# An antibody Fv against a bacterial OmpA family protein

The target, an OmpA family protein: MIEAPPPPPVAQAPPPPPPAPRKIETLTGPSFDFDKVHLRPEGVAKVEHAVRVMQENPSMHVVVDGYTDSIGSDAYNLKLSERRAEAVRDLMVQKGISASRITTHGYGKARPVASNNTAEGRAENRRVEIVAE

The starting Fv, with each chain numbered sequentially: VH: EVQLVESGGGLVQPGGSLRLSCAASGFTFSRYGMSWVRQAPGKGPEWVANINSDGSYIHYVDSVKGRFTISRDNAKNSLYLQMNSLRAEDTAVYYCARGHNEFGDLAYWGQGTLVTVSS VL: DIQMTQSPSSLSASVGDRVTVTCRASEFISFFLNWYQQKPGKAPKVLIYAADLLQSGVPSRFSGSGSGTDFTLTISSLQPEDFATYYCQQDYTSSLTFGQGTKLEIK

Predicted structure:
């Protein structure tokens, strides 16, 4: 009789997948003073909404991701996008969210959501996203 | 290579008008913000005006507001400064400048055109 | 408007010296600070943008530092071609402003 090969080791069940990220808010050009990091009233209102969502969900952690369009220096766009994400985080902290619940990234021109060949698409790409983990 | 060439400077009496032009080449003009910067003799530079890539955002230094008009023609790769009601204090070399992005800093400068306002 | 104050207003130095120039903004400007070099009869040329980013084609002996209100331009080993006037400029607001300049002369 041919000896059957030993069964492969039973793999432990993988841990459940993390909850899918969901976008809470997106701050675009009107949310900031032109090409700067100061939040305008529209931007402040969006951050306040994200703060309320986090207050209603005390264990929630968010990532604040900054982006630019494709125009200009990559190094400048990385600095600008990170600083914009930090301005959003700083306001969230001012509004009572613990800094440990917030992670920031500046991605510069990466991950466009619209065409960089049109002014409208570039305006959509110049954004900050607040994403629940 | 980014190239910016200003023209249209000259001698003009107080109260007169001039139109400056800037011809751009070596980049996609319609994607960048543009500025005019001036420098009076013996002085540092002074920013005069800027215009974003599609012309929807325009700002002026207070001293020229209502007298100067910045404009651009993206089909002709050209920037303009219409200067009206000129004063002696407007005497300067006028530079065309391009930023790093749609708005932005003054990354690339032309060689300038001299405007002299004298009676 | 944001006032930019440079110091010193002039400086004498020898080839090979390390040179620093400072710039102070009258209010917070984050990293929105640029440095320019200008030689007589020529347009200003950008050296450093965003406080510490070196413009393409500019020698690495030039460096910038600072954030907020206090900024420094450093030339690590002065060369003969570096004798010029240096300006700082902020673009944090829509009303761009320059410092008064620092003239760097041969000792």
């Amino acid at each position: 009789m041919i000896e059957a090969p030993p069964p492969p080791p039973v793999a432990q069940a993988p841990p459940p997948p993390p909850p899918a990220p969901r976008k809470i808010e997106t701050l675009t050009g009107p949310s900031f003073d032109f090409d700067k990091v100061h939040l305008r009233p529209e931007g402040v209102a969006k951050v306040e909404h994200a703060v309320r969502v986090m207050q209603e969900n005390p264990s929630m952690h968010v990532v604040v991701d900054g982006y630019t369009d494709s125009i200009g220096s990559d190094a400048y766009n990385l600095k600008l996008s990170e600083r914009r994400a930090e301005a959003v985080r700083d306001l969230m902290v001012q509004k009572g969210i613990s800094a440990s619940r917030i992670t920031t990234h500046g991605y510069g021109k990466a991950r466009p959501v619209a065409s960089n060949n049109t002014a409208e698409g570039r305006a959509e790409n110049r954004r900050v996203e607040i994403v629940a983990e | 290579e980014v190239q910016l060439v200003e023209s249209g400077g000259g001698l003009v009496q107080p109260g007169g008008s001039l139109r400056l032009s800037c011809a751009a080449s070596g980049f996609t003009f319609s994607r960048y913000g543009m500025s005019w910067v001036r420098q009076a003799p013996g002085k540092g530079p002074e920013w005069v005006a800027n215009i974003n890539s599609d012309g929807s955002y325009i700002h002026y230094v207070d001293s020229v507001k209502g007298r100067f008009t910045i404009s651009r023609d993206n089909a002709k790769n050209s920037l303009y400064l219409q200067m009206n009601s000129l004063r002696a204090e407007d005497t300067a070399v006028y530079y065309c400048a391009r930023g790093h992005n749609e708005f932005g800093d003054l990354a690339y400068w032309g060689q300038g055109t001299l405007v002299t306002v004298s009676s | 408007d944001i006032q930019m104050t440079q110091s010193p207003s002039s400086l004498s130095a020898s080839v090979g010296d390390r040179v620093t120039v400072t710039c102070r903004a009258s209010e917070f400007i984050s990293f929105f600070l640029n440095w320019y070099q200008q030689k007589p009869g020529k347009a200003p040329k950008v050296l450093i943008y965003a406080a510490d980013l070196l413009q393409s084609g500019v020698p690495s002996r030039f460096s910038g530092s600072g954030s907020g209100t206090d900024f420094t331009l450093t030339i690590s080993s002065l060369q003969p071609e570096d004798f010029a006037t240096y300006y700082c400029q902020q673009d944090y607001t829509s009303s761009l402003t320059f410092g008064q300049g620092t003239k760097l002369e041969i000792k």

Every structure and binding outcome here is computed, not measured.

## VL and the target helix

Let's begin with two VL mutations, phenylalanine 31 to leucine and leucine 53 to valine. This variant is predicted to be strongly deleterious. In the starting design, Phe31 rests on target Tyr76, Lys79, Leu80 and Arg83, and Leu53 on Ala75 and Tyr76. Smaller side chains may cover this helix poorly, but the variant has no reliable pose to inspect.

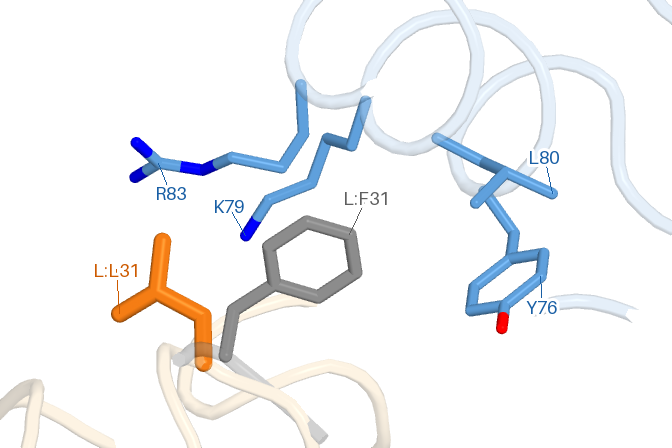
VL phenylalanine 31 to leucine, overlaid on the earlier pose, with the old side chain gray, the new one orange, and target Tyr76, Lys79, Leu80 and Arg83 blue. Each close-up shows one of several predicted models, with close polar atoms joined by dashes; the discussion ignores those that don't recur across predictions.

Now take VH tyrosine 57 to serine with VL phenylalanine 31 to tryptophan. The pair is expected to enhance affinity and becomes the running best. Ser57 gives up the tyrosine's contact with target Phe34, while Trp31 covers the same helix residues with a broader ring. Neighboring VL Phe32 also reaches target Arg83. Better helix packing is plausible, though either mutation could be responsible.

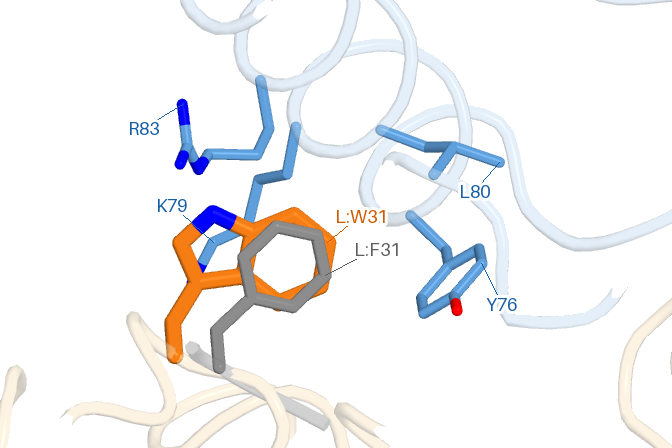
VL phenylalanine 31 to tryptophan, with target Tyr76, Lys79, Leu80 and Arg83.

## Polar contacts across both chains

Next we combine VH arginine 31 to tyrosine with VL tyrosine 49 to glycine, aspartate 52 to glutamate and tyrosine 92 to methionine. Predicted affinity falls sharply. In the running best, VH Arg31 lies against target Ile71 and the like-charged Arg122. VL Tyr49 hydrogen-bonds to target Ser73 and lies on Tyr76, VL Asp52 pairs with target Lys79, and VL Tyr92 touches target His38. Glycine cannot supply Tyr49's side-chain contacts, but without a dependable pose that is only a suspicion.

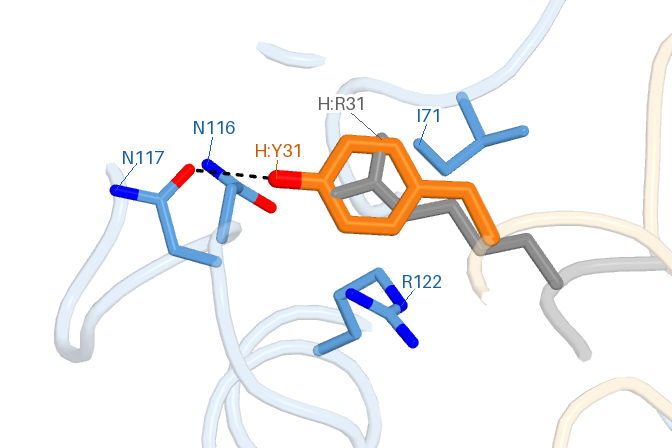
VH arginine 31 to tyrosine, with target Ile71, Asn116, Asn117 and Arg122.

What about VL tyrosine 49 to serine with leucine 53 to proline? This is expected to reduce affinity greatly. Both original side chains lie on target Tyr76. Serine keeps a hydroxyl but lacks the ring and its reach, and proline constrains the backbone. Either might matter, as no clear binding mode emerges.

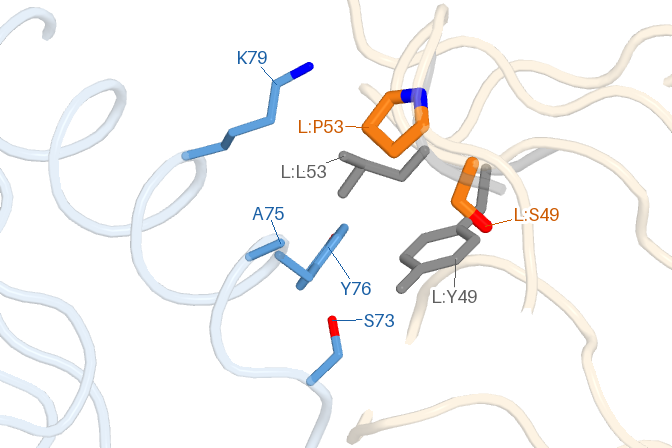
VL leucine 53 to proline and tyrosine 49 to serine, overlaid on the earlier pose near target Ser73, Ala75, Tyr76 and Lys79.

Another variant joins VH arginine 31 to lysine with VL tyrosine 49 to histidine, aspartate 91 to asparagine and serine 94 to isoleucine. It too is predicted to be strongly deleterious, and its placement is uncertain. Lysine keeps a positive charge, histidine is shorter than tyrosine, and asparagine lacks the charge that pairs VL Asp91 with target Lys36. VL Ser94 only grazes target Asp35 in the running best.

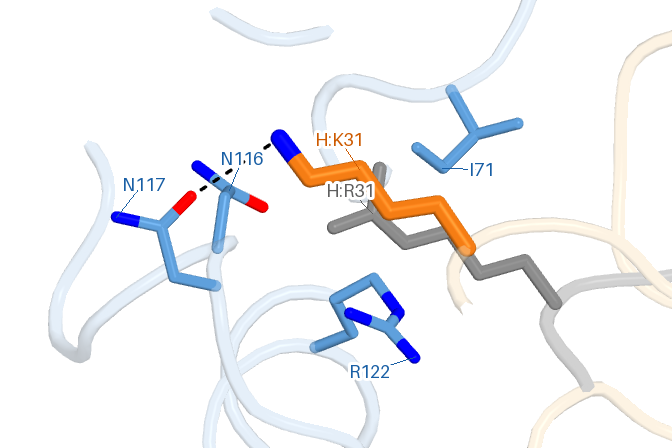
VH arginine 31 to lysine, with target Ile71, Asn116, Asn117 and Arg122.

Within VL, consider phenylalanine 28 to tryptophan, tryptophan 31 to tyrosine, alanine 50 to tryptophan and aspartate 91 to glutamine. We expect a large reduction in affinity. Ala50 sits against target Tyr76 and Lys79, where tryptophan may not fit, and glutamine again removes the charge facing target Lys36. With no trustworthy pose, we cannot separate these effects from the ring changes near target Arg83.

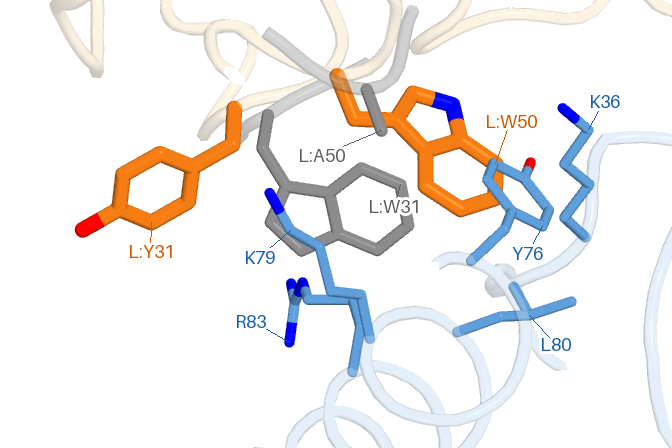
VL tryptophan 31 to tyrosine and alanine 50 to tryptophan, overlaid on the earlier pose near target Tyr76, Lys79, Leu80 and Arg83.

## Around target Tyr76 and Lys79

Here is a single mutation, VL tyrosine 49 to tryptophan, and it is predicted to be highly deleterious. The new ring touches target Ala75 and Tyr76, but the hydrogen bond to Ser73 disappears, and VL Trp31 loses target Tyr76. This suggests that the site needs tyrosine's particular shape and hydroxyl placement.

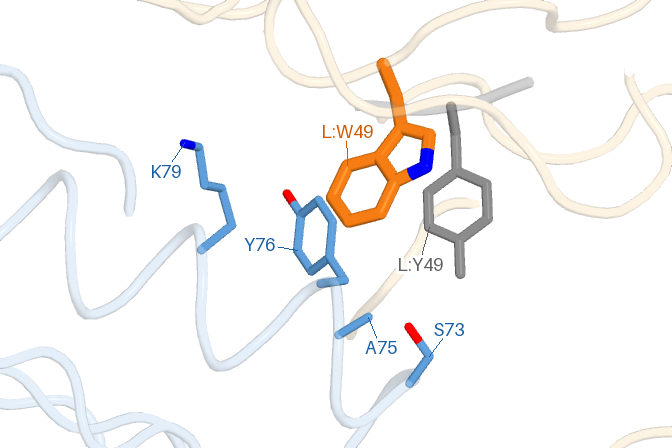
VL tyrosine 49 to tryptophan, with target Ser73, Ala75, Tyr76 and Lys79.

Pairing VH serine 57 to arginine with VL leucine 53 to methionine is expected to reduce affinity substantially. Arg57 reaches target Phe34, but the pose shifts, and Met53 keeps Lys79 while losing Ala75 and Tyr76. Leucine's branched shape may suit the helix better, although the arginine could also drive the shift.

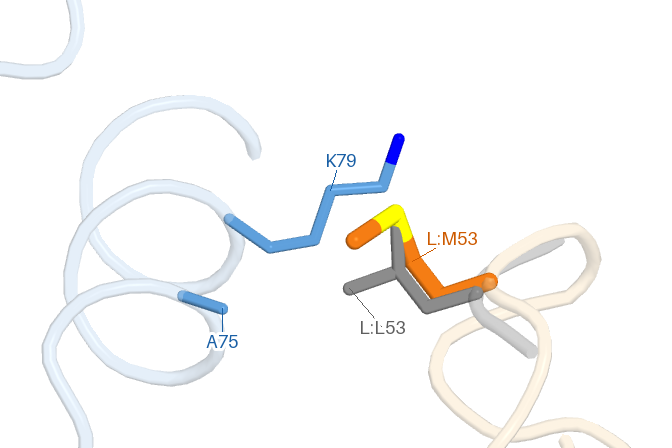
VL leucine 53 to methionine near target Ala75 and Lys79, with the earlier binder overlaid on the new pose.

## The CDR3 loops and target Phe34 to His38

For VH glycine 104 to aspartate with VL aspartate 52 to glutamate, the prediction is strongly deleterious. Glu52 preserves the salt bridge to target Lys79. Asp104 brushes target Phe34, Asp35 and Lys36, while VH Phe103 and VL Phe32 lose their packing on Lys36. Perhaps adding a charged side chain at the glycine disturbs the loop.

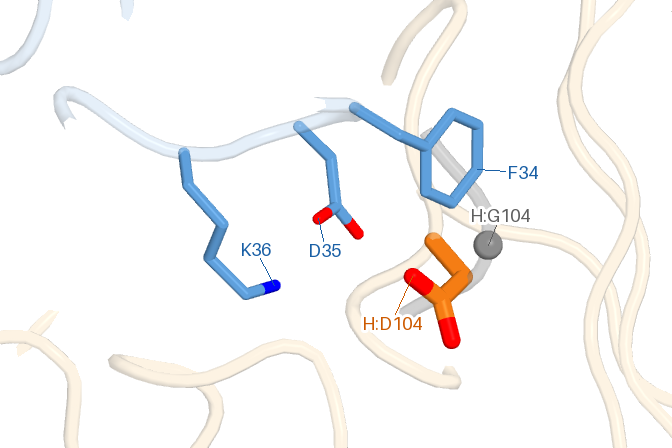
VH glycine 104 to aspartate, with target Phe34, Asp35 and Lys36.

On its own, VL tyrosine 92 to threonine is predicted to be about neutral, so the running best stands. Packing on target His38 gives way to glancing contacts with Asp35 and Lys36, and VL Thr93 gains Asp35. The ring seems dispensable in this setting.

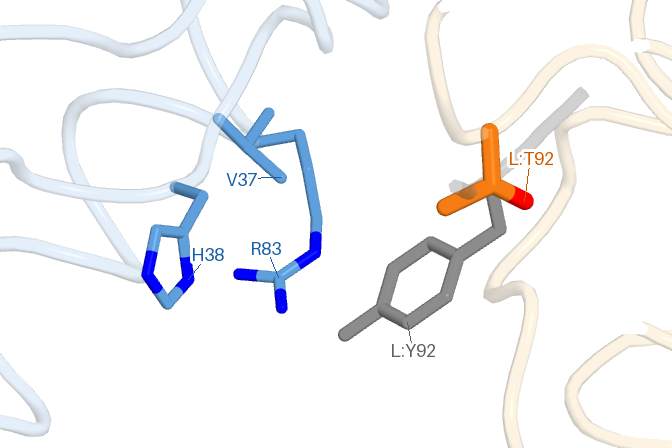
VL tyrosine 92 to threonine, with target Val37, His38 and Arg83.

Now combine VH aspartate 105 to lysine with VL tryptophan 31 to phenylalanine, tyrosine 92 to lysine and serine 94 to alanine. The set is expected to reduce affinity. VH position 105 loses its salt bridge to target Lys36, and VL Phe31 keeps only Lys79 and Arg83 on the helix. VL Lys92 and Ala94 reach target Asp35 and Phe34, respectively. Added positive charge near target Lys36 may contribute to the loss.

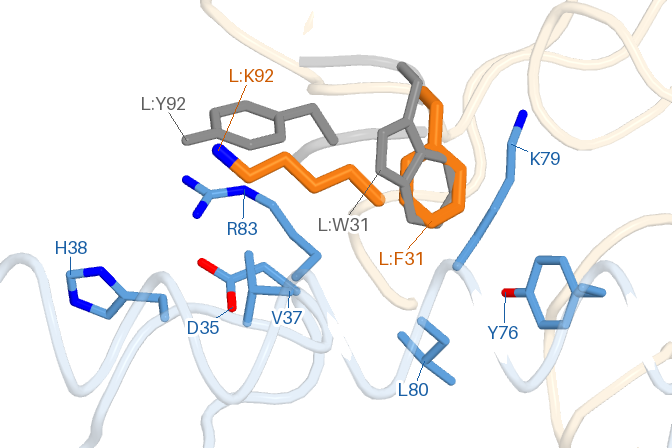
VL tryptophan 31 to phenylalanine and tyrosine 92 to lysine, with target Asp35, His38, Tyr76, Lys79 and Arg83.

The single mutation VL leucine 96 to tryptophan is predicted to be beneficial, and we carry it forward. Leucine has no lasting target contact, whereas the larger ring reaches Phe34. VH Phe103 also gains target Phe32 and Asp33, and trades packing on Lys36 for a backbone hydrogen bond. Tryptophan may help by both filling space and reseating the neighboring loop.

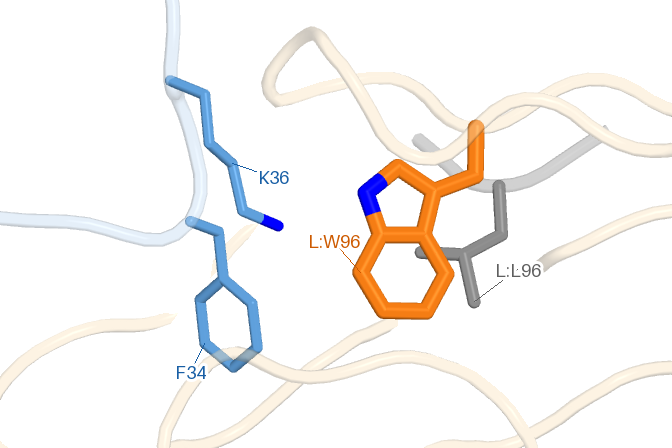
VL leucine 96 to tryptophan, with target Phe34 and Lys36.

## The loops surrounding the center

We then take VH arginine 31 to tyrosine, aspartate 105 to phenylalanine and leucine 106 to alanine, with VL tryptophan 31 to phenylalanine. Together they are expected to enhance affinity, giving a new running best. VH Tyr31 keeps target Ile71 and Arg122 without the like-charge pairing, which plausibly helps. VH Asp105 has no steady target contact by now, its replacement just grazes Tyr76, and position 106 stays out of contact. VH His100 gains target Gly72 and Ser73, though VL Phe31 covers less helix and VL Trp96 loses target Phe34. Notice that both position 31 mutations also appear in unfavorable combinations, so we can credit only the set.

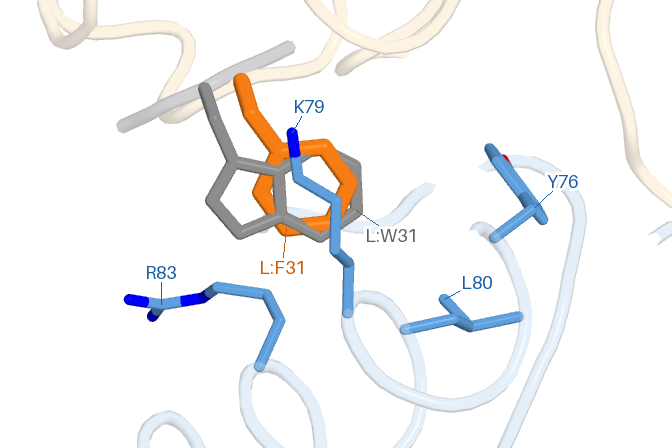
VL tryptophan 31 to phenylalanine, with target Tyr76, Lys79, Leu80 and Arg83.

VL alanine 50 to valine with serine 94 to arginine is predicted to be deleterious. Val50 retains its contacts with target Tyr76 and Lys79, but VL Leu53 loses Tyr76, possibly through crowding. Arg94 trades packing on target Phe34 for a salt bridge to Asp33, which nearby target Arg40 may offset through repulsion.

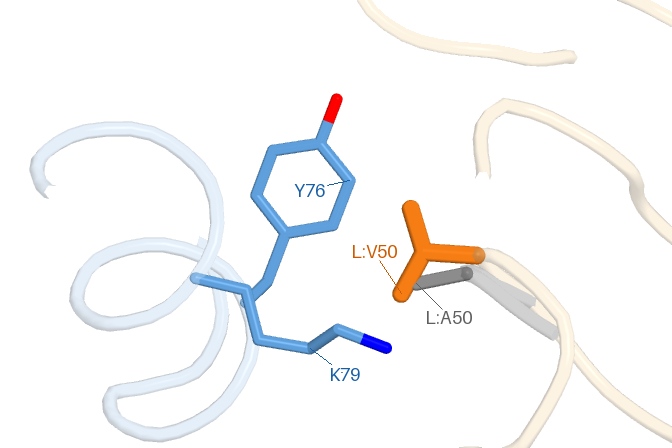
VL alanine 50 to valine, with target Tyr76 and Lys79.

Take VH aspartate 54 to tyrosine and histidine 59 to leucine, with VL leucine 53 to alanine and tyrosine 92 to histidine. Expected affinity drops steeply. VH Tyr54 settles on target Ala119, but VH Leu59 cannot keep histidine's hydrogen bond to target Asp33. VL Ala53 loses the helix, and VL His92 loses Tyr92's packing and backbone hydrogen bond at target Lys36. These losses probably outweigh the gain.

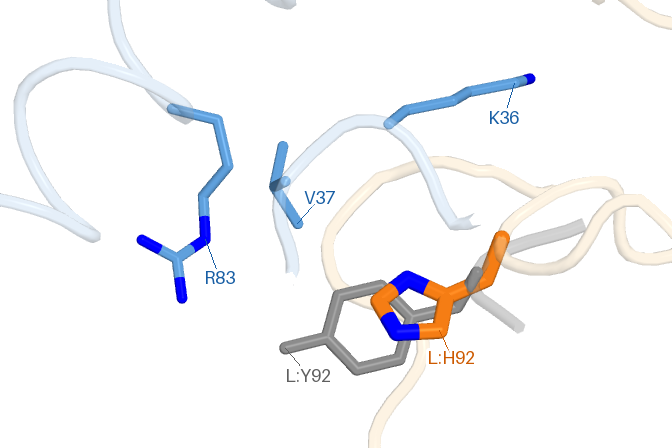
VL tyrosine 92 to histidine, with target Lys36, Val37 and Arg83.

## The interface as a whole

The overall best carries VH Tyr31, Ser57, Phe105 and Ala106 and VL Trp96, with VL position 31 back at phenylalanine. Its interface is confidently modelled, and it is expected to bind far better than the start.

Its sequence: VH: EVQLVESGGGLVQPGGSLRLSCAASGFTFSYYGMSWVRQAPGKGPEWVANINSDGSSIHYVDSVKGRFTISRDNAKNSLYLQMNSLRAEDTAVYYCARGHNEFGFAAYWGQGTLVTVSS VL: DIQMTQSPSSLSASVGDRVTVTCRASEFISFFLNWYQQKPGKAPKVLIYAADLLQSGVPSRFSGSGSGTDFTLTISSLQPEDFATYYCQQDYTSSWTFGQGTKLEIK

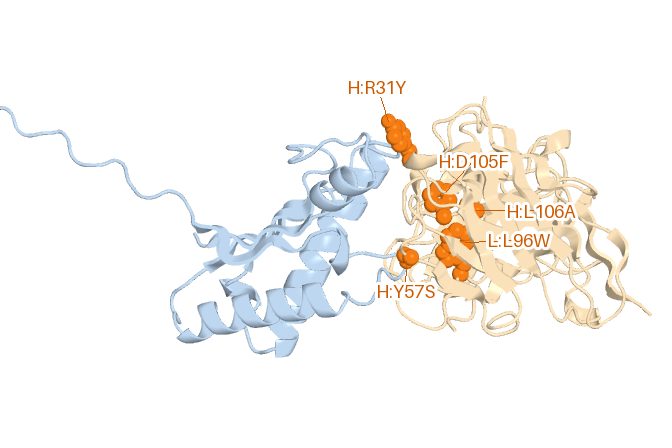
The final complex, with the target pale blue, the binder pale orange, and side chains that differ from the start as orange spheres.

So what does this target want? Along its helix, the predictions favor VL Tyr49 for its ring and hydroxyl, a small Ala50, a branched Leu53, aromatics at VL 31 and 32, and an acid at VL 52 facing target Lys79. At the target's Phe32 to Val37 loop, they favor aromatic bulk at VH 103 and VL 96, hydrogen bonds from VH Ser57 and His59 to target Asp33, and VL Asp91 opposite target Lys36. Near target Ile71, Arg122 and Arg126, the favored design offers neutral VH Tyr31 and Tyr32 and acidic VH Glu102.

Above all, the predictions argue against replacing VL Tyr49. More tentatively, since the evidence comes from combined mutations, avoid changing VL Leu53, enlarging VL Ala50 or VH Gly104, neutralizing VL Asp91, or placing positive charge beside the target's basic residues.